Interviewer: Which part of the target does this binder cover?

Designer: The target is the PTS fructose transporter subunit IIA from Lactobacillaceae, part of a bacterial sugar-uptake system. The surface is mixed: helices offer greasy leucine, isoleucine and alanine beside charged side chains, loops add phenylalanine and leucine, and strands contribute histidine and lysine. The binder meets it with two helices and the loops beside them. All the structures and binding outcomes we discuss are computed; none is measured.

Interviewer: Here are the two chains we start from.
Target: MTDLLTKAQINTNFSGSDQKEVLTKLANWAVELGIAVNAEQLVKDYQAREQESTTGFGNGIAIPHAKSNNIDHAAILVARGTTAVEWASLDDKPVNVWISLLVPDDQADTHLKLLAKLSRQLIHQDFIQLLQSGSADEIYTRITAIIS
Starting binder: DEEIIKEFLEEFKEFFDGPYADIVKEFIKEVLEEYKENGDLNRETIIRLVKMVVNFVKEIRKEKEEQ
Trial 1 makes two replacements in the binder's third helix, Arg48Met and Phe56Val. Relative to the parent sequence, would they be expected to raise or lower binding?

Designer: Lower it, most likely, so the parent sequence stays. Arg48 hydrogen-bonds to the backbone of the target's Phe57 and lies against target Leu90 and Asp91. Met48 loses that bond, though it touches target Thr55, Gly56, Phe57 and Leu90. Phe56 covers target His65, His111, Leu112 and Leu115, while Val56 reaches only His111 and Leu112, probably because it is smaller. The modelled pose also shifts, and the two effects can't be separated.

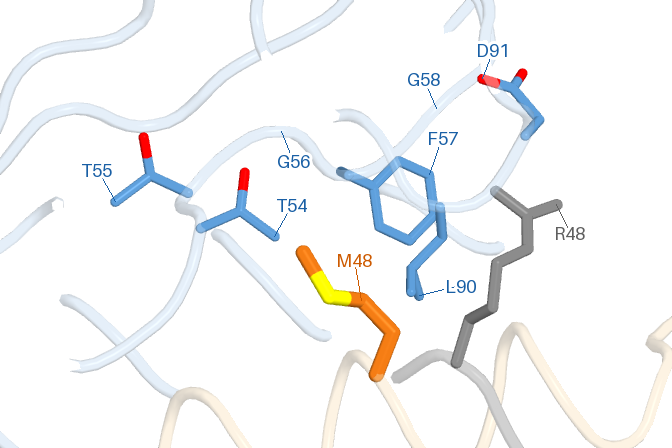
Arg48Met beside target residues Phe57, Leu90 and Asp91, with the old side chain in gray, the new one in orange and the target in blue. Throughout, dashed lines are the polar contacts of just the one model drawn; some don't hold up in repeat predictions, and the text doesn't count them.

Interviewer: Trial 2 is Glu59Pro, also in the third helix. How would you categorise it: affinity-enhancing, affinity-reducing or affinity-neutral?

Designer: Affinity-reducing, by prediction, and it is not kept. Glu59 rests against the target's Glu52, an uneasy pairing of two negative charges. Proline removes that charge, but the model can't place the variant reliably, so there are no new contacts to read. A likely reason is that proline disturbs helices, and this position lies within one.

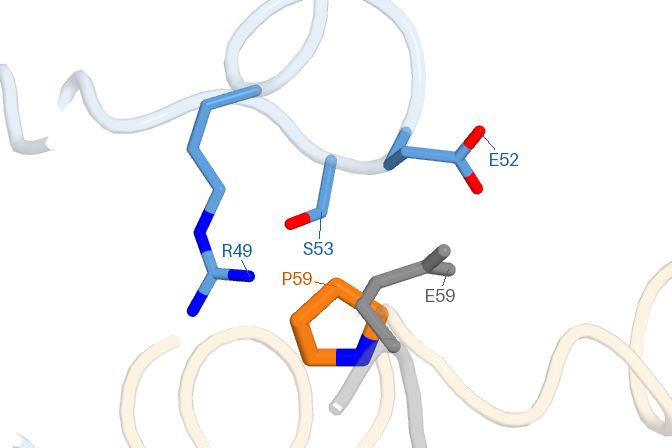
Glu59Pro near target residues Arg49, Glu52 and Ser53.

Interviewer: Trial 3 pairs Ile46Lys with Glu59Arg, both in the third helix. Are they predicted to disrupt the binder's association with the target?

Designer: Yes, association is predicted to be disrupted, and the parent sequence is unchanged. Ile46 makes only slight contact with the target's Ile123, and Glu59 sits by target Glu52. The variant has no dependable modelled pose, so the contacts don't explain the result, nor do they show which replacement is responsible.

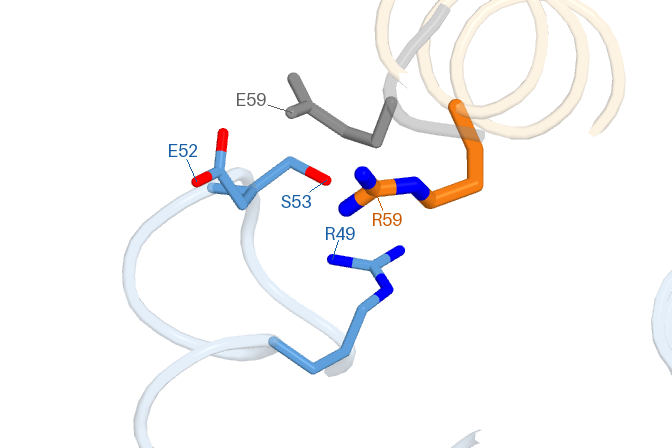
Glu59Arg, laid onto the earlier design's pose, near target residues Arg49, Glu52 and Ser53.

Interviewer: Trial 4 is Val53Ala, in the middle of the third helix. Is complex formation predicted to be favoured or disfavoured?

Designer: Disfavoured, in the prediction, so valine stays. Val53 only grazes the target's Leu112 and Ser119. Alanine is smaller and may fill the space less well, but that is a tentative reading, since this variant also lacks a trustworthy pose.

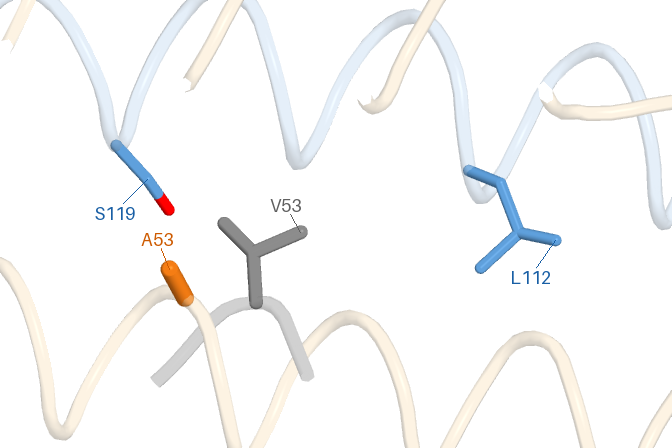
Val53Ala near target residues Leu112 and Ser119.

Interviewer: Trial 5 is Met52Phe, again in the third helix. Is this variant predicted to be a poorer binder than the parent sequence?

Designer: No, it is predicted to be a better binder, and Phe52 joins the parent sequence. Met52 touches the target's Thr55, Phe57 and Leu90. Phe52 keeps all three and adds target Ile63, Leu115 and Ser119. The broad aromatic ring probably suits this largely greasy patch. Nearby, Leu49 gains contact with target Phe57, while Arg48 trades its hydrogen bond to that residue's backbone for one to target Asn59.

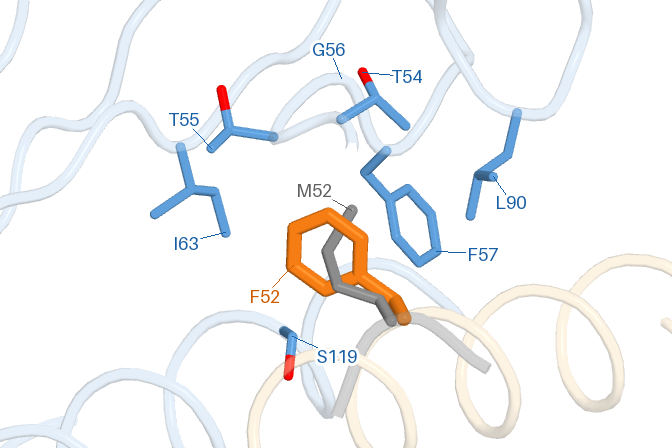
Met52Phe among target residues Thr55, Phe57, Ile63, Leu90 and Ser119.

Interviewer: Trial 6 combines Glu34Asp in the second helix with Phe56Glu in the third. Would binding be expected to rise or fall?

Designer: Rise, most likely, and both replacements are carried forward. Glu34 has a salt bridge with the target's Arg120 and a hydrogen bond to target His124; Asp34 keeps only the salt bridge. Glu56 still covers target His65, His111, Leu112 and Leu115, as Phe56 did, and adds a salt bridge with target Arg49 and hydrogen bonds to both histidines. Those polar contacts plausibly help, but the trial doesn't divide the credit.

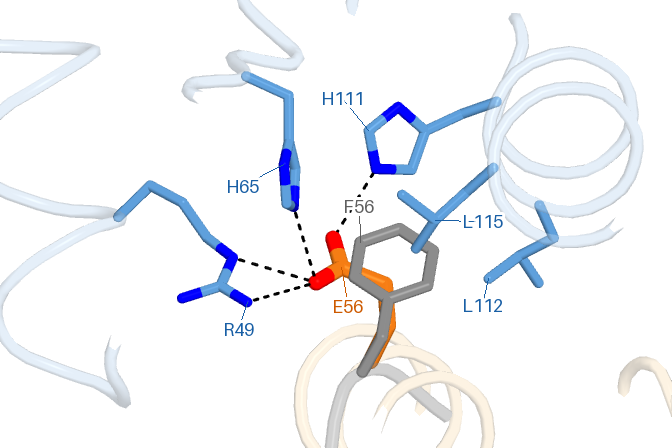
Phe56Glu among target residues Arg49, His65, His111, Leu112 and Leu115.

Interviewer: Trial 7 is Glu56Trp, at that same third-helix position. Enhancing, reducing or neutral for affinity?

Designer: Strongly affinity-reducing, by prediction, so Glu56 remains. Trp56 spreads over the target's Ile63, His65, Leu101, His111 and Leu115. It gives up the salt bridge with target Arg49, the hydrogen bonds to His65 and His111, and contact with Leu112. The likely lesson is that extra aromatic surface doesn't repay the lost charge pairing here.

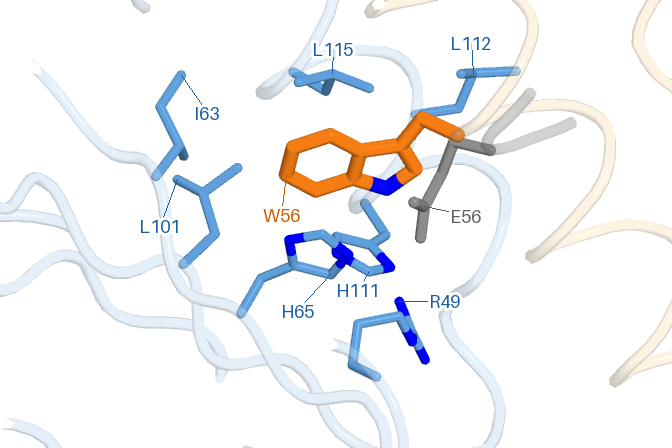
Glu56Trp among target residues Arg49, His65, Leu101, His111 and Leu112.

Interviewer: Trial 8 joins Ile23His, in the second helix, to Arg48Met, in the third. Are they predicted to disrupt association with the target?

Designer: Yes, the model expects disruption, and neither is kept. Ile23 lies against the target's Leu112 and Lys113; His23 keeps Leu112, loses Lys113 and picks up Asp109. Arg48 now touches only target Leu90, and Met48 adds Phe57. Histidine's greater polarity may suit Leu112 less well than isoleucine does, but the pair can't be untangled.

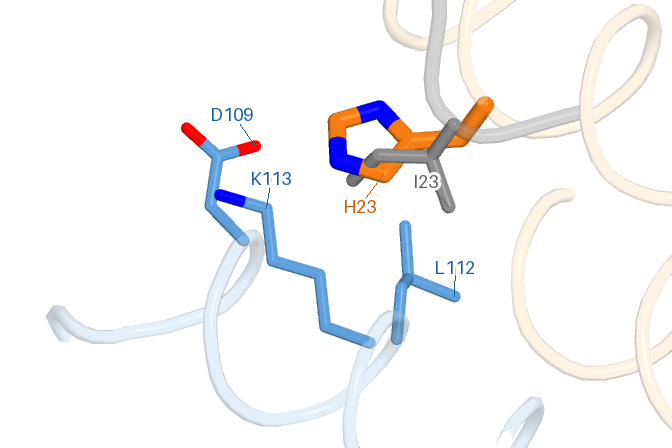
Ile23His near target residues Asp109, Leu112 and Lys113.

Interviewer: Trial 9 is Tyr20Lys, in the loop before the second helix. Is complex formation predicted to be favoured or disfavoured?

Designer: Strongly disfavoured, in the prediction, so tyrosine stays. Tyr20 covers the target's Ala108, Asp109 and Leu112. Lys20 forms a salt bridge with Asp109 and still touches Leu112, but leaves Ala108. The new charge pair apparently doesn't make up for the missing aromatic ring.

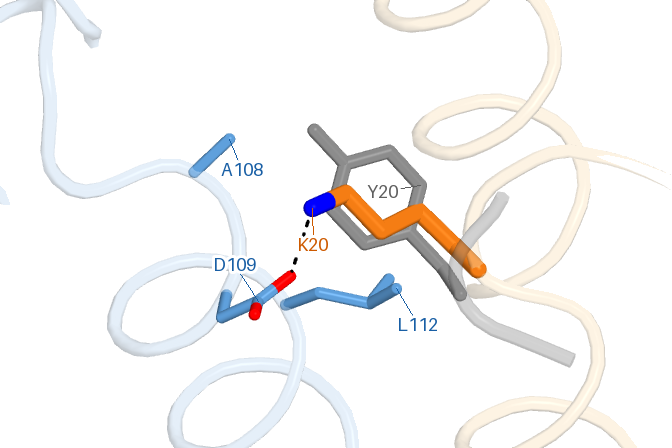
Tyr20Lys near target residues Ala108, Asp109 and Leu112.

Interviewer: Trial 10 is Val57Ile, in the third helix. Is it predicted to be a poorer binder than the parent sequence?

Designer: Yes, a poorer binder by prediction, and valine is retained. Both side chains meet the target's Leu112, so the direct contact explains nothing. Around it, though, Tyr20 loses target Ala108 and Asp109, and Val53 loses target Ala116. The slightly bulkier isoleucine may be crowding its surroundings.

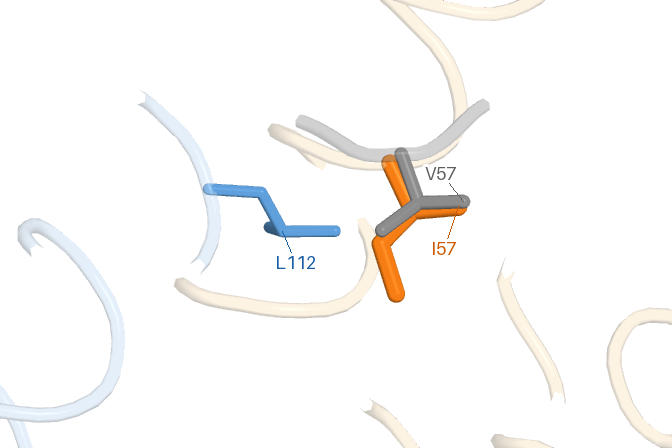
Val57Ile against target residue Leu112.

Interviewer: Trial 11 is Glu59Arg, this time alone. Would it be expected to raise or lower binding?

Designer: Raise it, most likely, and Arg59 enters the parent sequence. Glu59 sat against the target's Glu52 with matching negative charge. Arg59 touches both Glu52 and Arg49 of the target, exchanging one like-charge neighbour for another. Having a positive group beside Glu52 probably outweighs the crowding with Arg49. The result also casts suspicion on Ile46Lys in trial 3, although the parent sequence was different then.

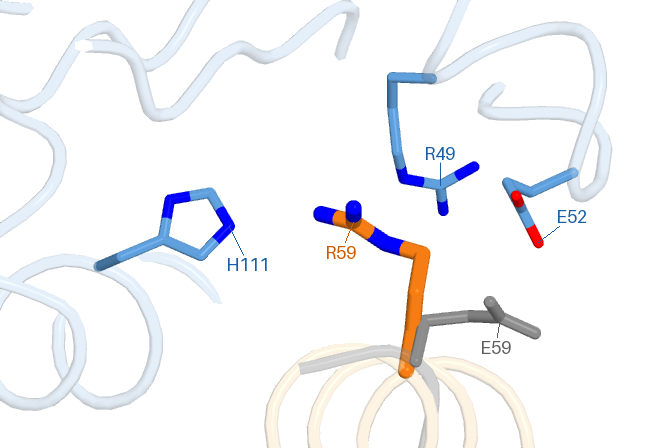
Glu59Arg near target residues Arg49, Glu52 and His111.

Interviewer: Trial 12 is Leu49Phe, in the third helix. How would you categorise its effect on affinity?

Designer: Strongly affinity-reducing, by prediction, and leucine stays. Leu49 touches the target's Phe57, Ser119, Arg120 and Ile123. Phe49 holds on to Phe57 and Ile123 and gains Leu122, but loses Ser119 and Arg120. The larger ring seems a poorer fit at this spot, even though phenylalanine is predicted to do well at position 52.

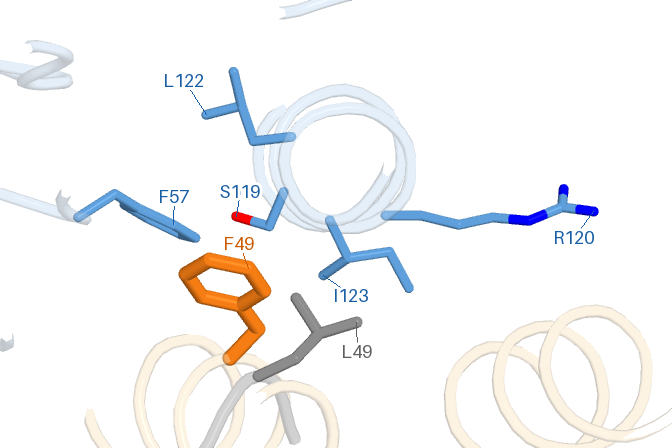
Leu49Phe among target residues Phe57, Ser119, Arg120, Leu122 and Ile123.

Interviewer: Trial 13 is Asp34Tyr, in the second helix. Is it predicted to disrupt association with the target?

Designer: Yes, severely, according to the model, so aspartate remains. Asp34 pairs with the target's Arg120 and rests against target His124. Tyr34 keeps His124 and adds target Ile123, but it carries no negative charge to pair with Arg120. That loss is the likeliest reason.

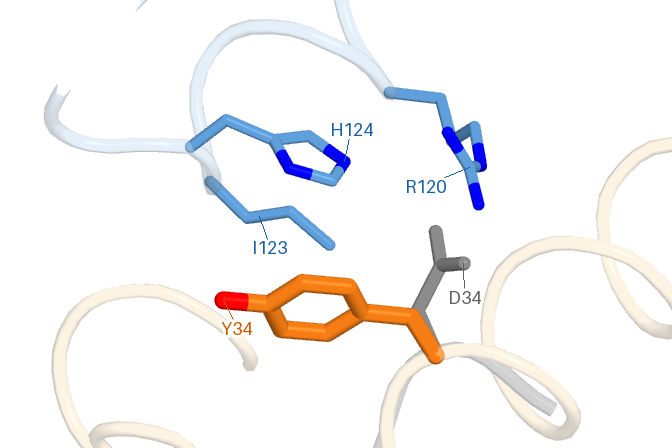
Asp34Tyr near target residues Arg120, Ile123 and His124.

Interviewer: Trial 14 makes two replacements, Tyr20Phe in the loop and Phe27Leu in the second helix. Is complex formation predicted to be favoured or disfavoured?

Designer: Neither; formation is predicted to be about the same, and the parent sequence is left as it is. Phe20 keeps all of Tyr20's partners on the target, Ala108, Asp109 and Leu112, so the ring appears to matter more than the hydroxyl. Phe27 lies against target Ala116, whereas Leu27 makes only light contact with Ala116 and Arg120. Asp34 and Asn38 gain hydrogen bonds to target His124, which could offset a small loss.

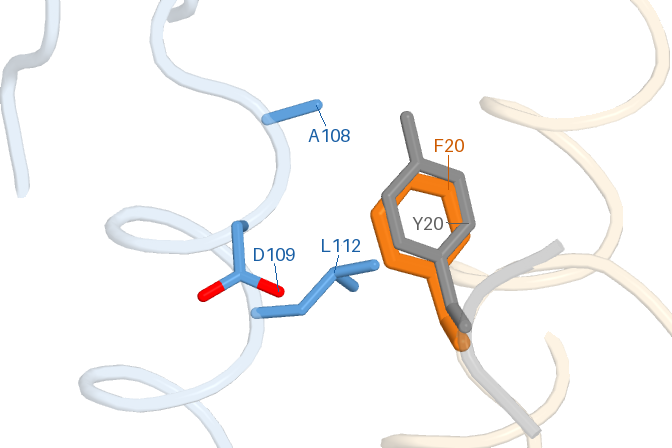
Tyr20Phe near target residues Ala108, Asp109 and Leu112.

Interviewer: Trial 15 is Leu41Ser, in the loop between the second and third helices. Is it predicted to be a poorer binder than the parent sequence?

Designer: Yes, a much poorer binder by prediction, so leucine stays. Leu41 lies against the target's Ile123, and Ser41 makes no lasting contact with the target. Serine is small and polar, a weak match for a greasy partner. Glu30 also loses its salt bridge with target Arg120.

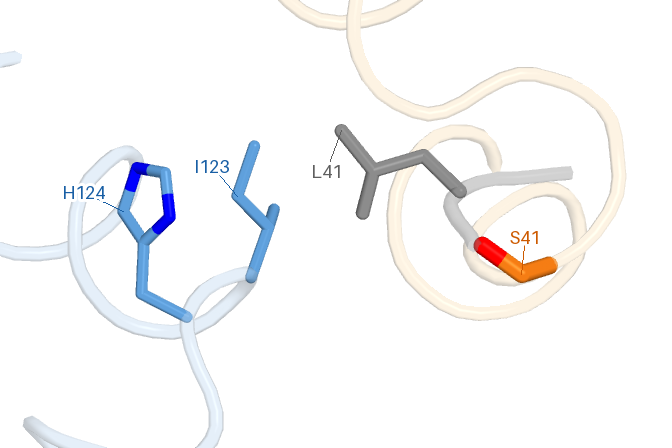
Leu41Ser near target residues Ile123 and His124.

Interviewer: Trial 16 places Val57Ile together with Glu63Lys, both in the third helix. Would binding be expected to rise or fall?

Designer: Fall sharply, most likely, and neither is adopted. Glu63 forms a salt bridge with the target's Lys67. Lys63 has the same charge as that partner and finds no steady contact, which probably hurts. Ile57 still meets target Leu112, as valine does. It was also predicted to be unfavourable alone, so the blame may be shared.

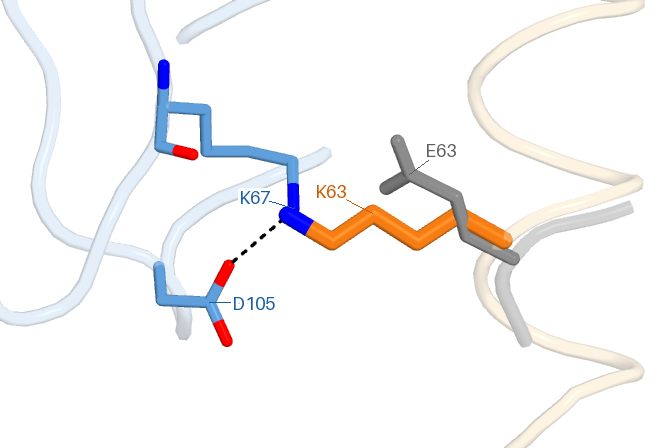
Glu63Lys near target residues Lys67 and Asp105.

Interviewer: Trial 17 is Glu30Tyr, in the second helix. Enhancing, reducing or neutral for affinity?

Designer: Affinity-neutral, by prediction, so the parent sequence keeps Glu30. Glu30 has both a salt bridge and close contact with the target's Arg120. Tyr30 loses the first and keeps the second. Perhaps Asp34, which still pairs with Arg120, makes the charge at position 30 less critical.

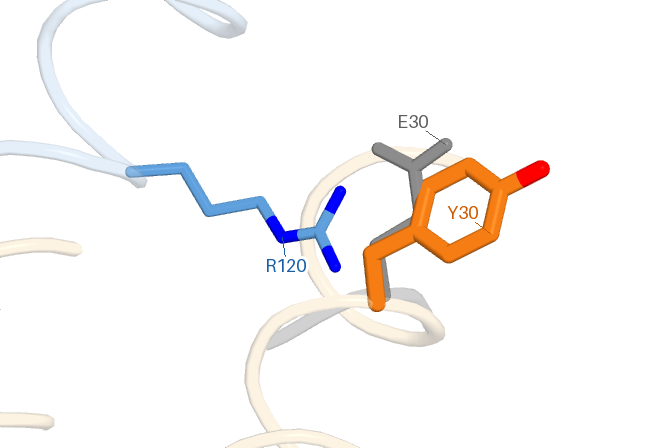
Glu30Tyr beside target residue Arg120.

Interviewer: Trial 18 combines Tyr20Glu in the loop with Arg59Glu in the third helix. Are they predicted to disrupt association with the target?

Designer: Yes, association is predicted to be badly disrupted, and both are rejected. Glu20 keeps only a faint touch on the target's Leu112, losing Ala108 and Asp109. Glu59 restores the like-charge contact with target Glu52 and gives up Arg49. Negative charge looks unwelcome at both places, though their shares can't be separated.

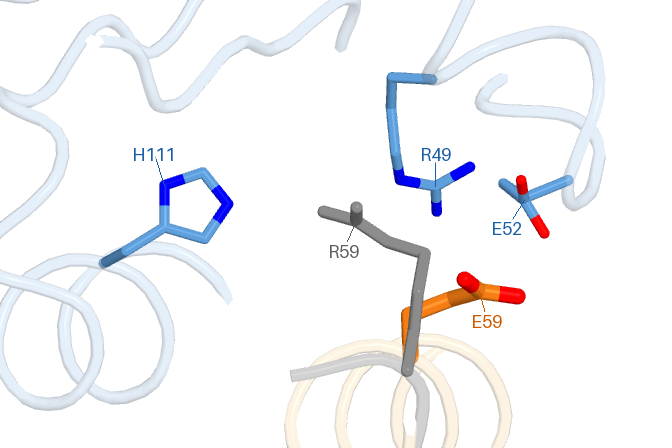
Arg59Glu near target residues Arg49, Glu52 and His111.

Interviewer: Trial 19 replaces two second-helix acids, with Glu30Phe and Asp34Leu. Is complex formation predicted to be favoured or disfavoured?

Designer: Strongly disfavoured, in the prediction, so both acids stay. Phe30 still touches the target's Arg120, and Leu34 moves to target Ile123, but both salt bridges with Arg120 are gone. Since Glu30Tyr alone was predicted to be neutral, losing Asp34 may matter more. That remains an inference.

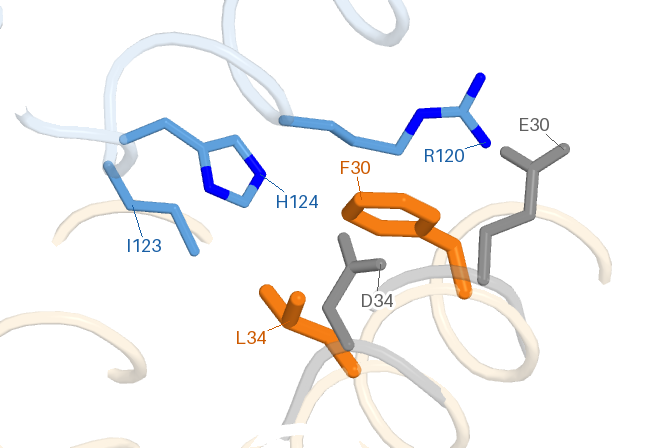
Glu30Phe and Asp34Leu near target residues Arg120, Ile123 and His124.

Interviewer: Which design stands at the end?

Designer: The parent sequence from trial 11, which carries Glu34Asp, Met52Phe, Phe56Glu and Glu59Arg. It is predicted to bind far better than the starting design.
Final binder: DEEIIKEFLEEFKEFFDGPYADIVKEFIKEVLEDYKENGDLNRETIIRLVKFVVNEVKRIRKEKEEQ

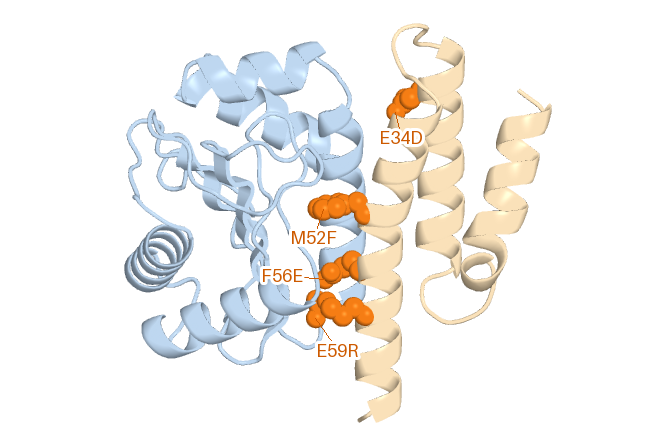
The whole final complex, with the target in pale blue, the binder in pale orange and the side chains that differ from the start as orange spheres.

Interviewer: So what does this target want from a binder?

Designer: The predictions favor matching each patch with its own chemistry. At position 20, facing target Ala108, Asp109 and Leu112, they favor an aromatic ring; lysine fares badly, as does glutamate in a pair. Leu41 and Leu49 should stay leucine, since serine at 41 and phenylalanine at 49 are both predicted to be costly. Position 52 is where a large aromatic pays, against target Phe57, Ile63 and Leu90.

Charge matters just as much. Glu56 suits target Arg49, His65 and His111 better than tryptophan does. Asp34 suits Arg120, while position 30 tolerates tyrosine. Arg59 is preferred beside Glu52, and proline there is best avoided. Glu63 probably earns its place opposite Lys67, though its only test came alongside another replacement.

Val53 and Val57 are best left alone: alanine at 53 and isoleucine at 57 are both predicted to weaken binding. Ile23, Ile46 and Arg48 also look worth keeping, with less certainty, because they changed only in pairs. Above all, avoid trading a well-matched charge for more greasy surface, or a well-fitted greasy side chain for a polar one.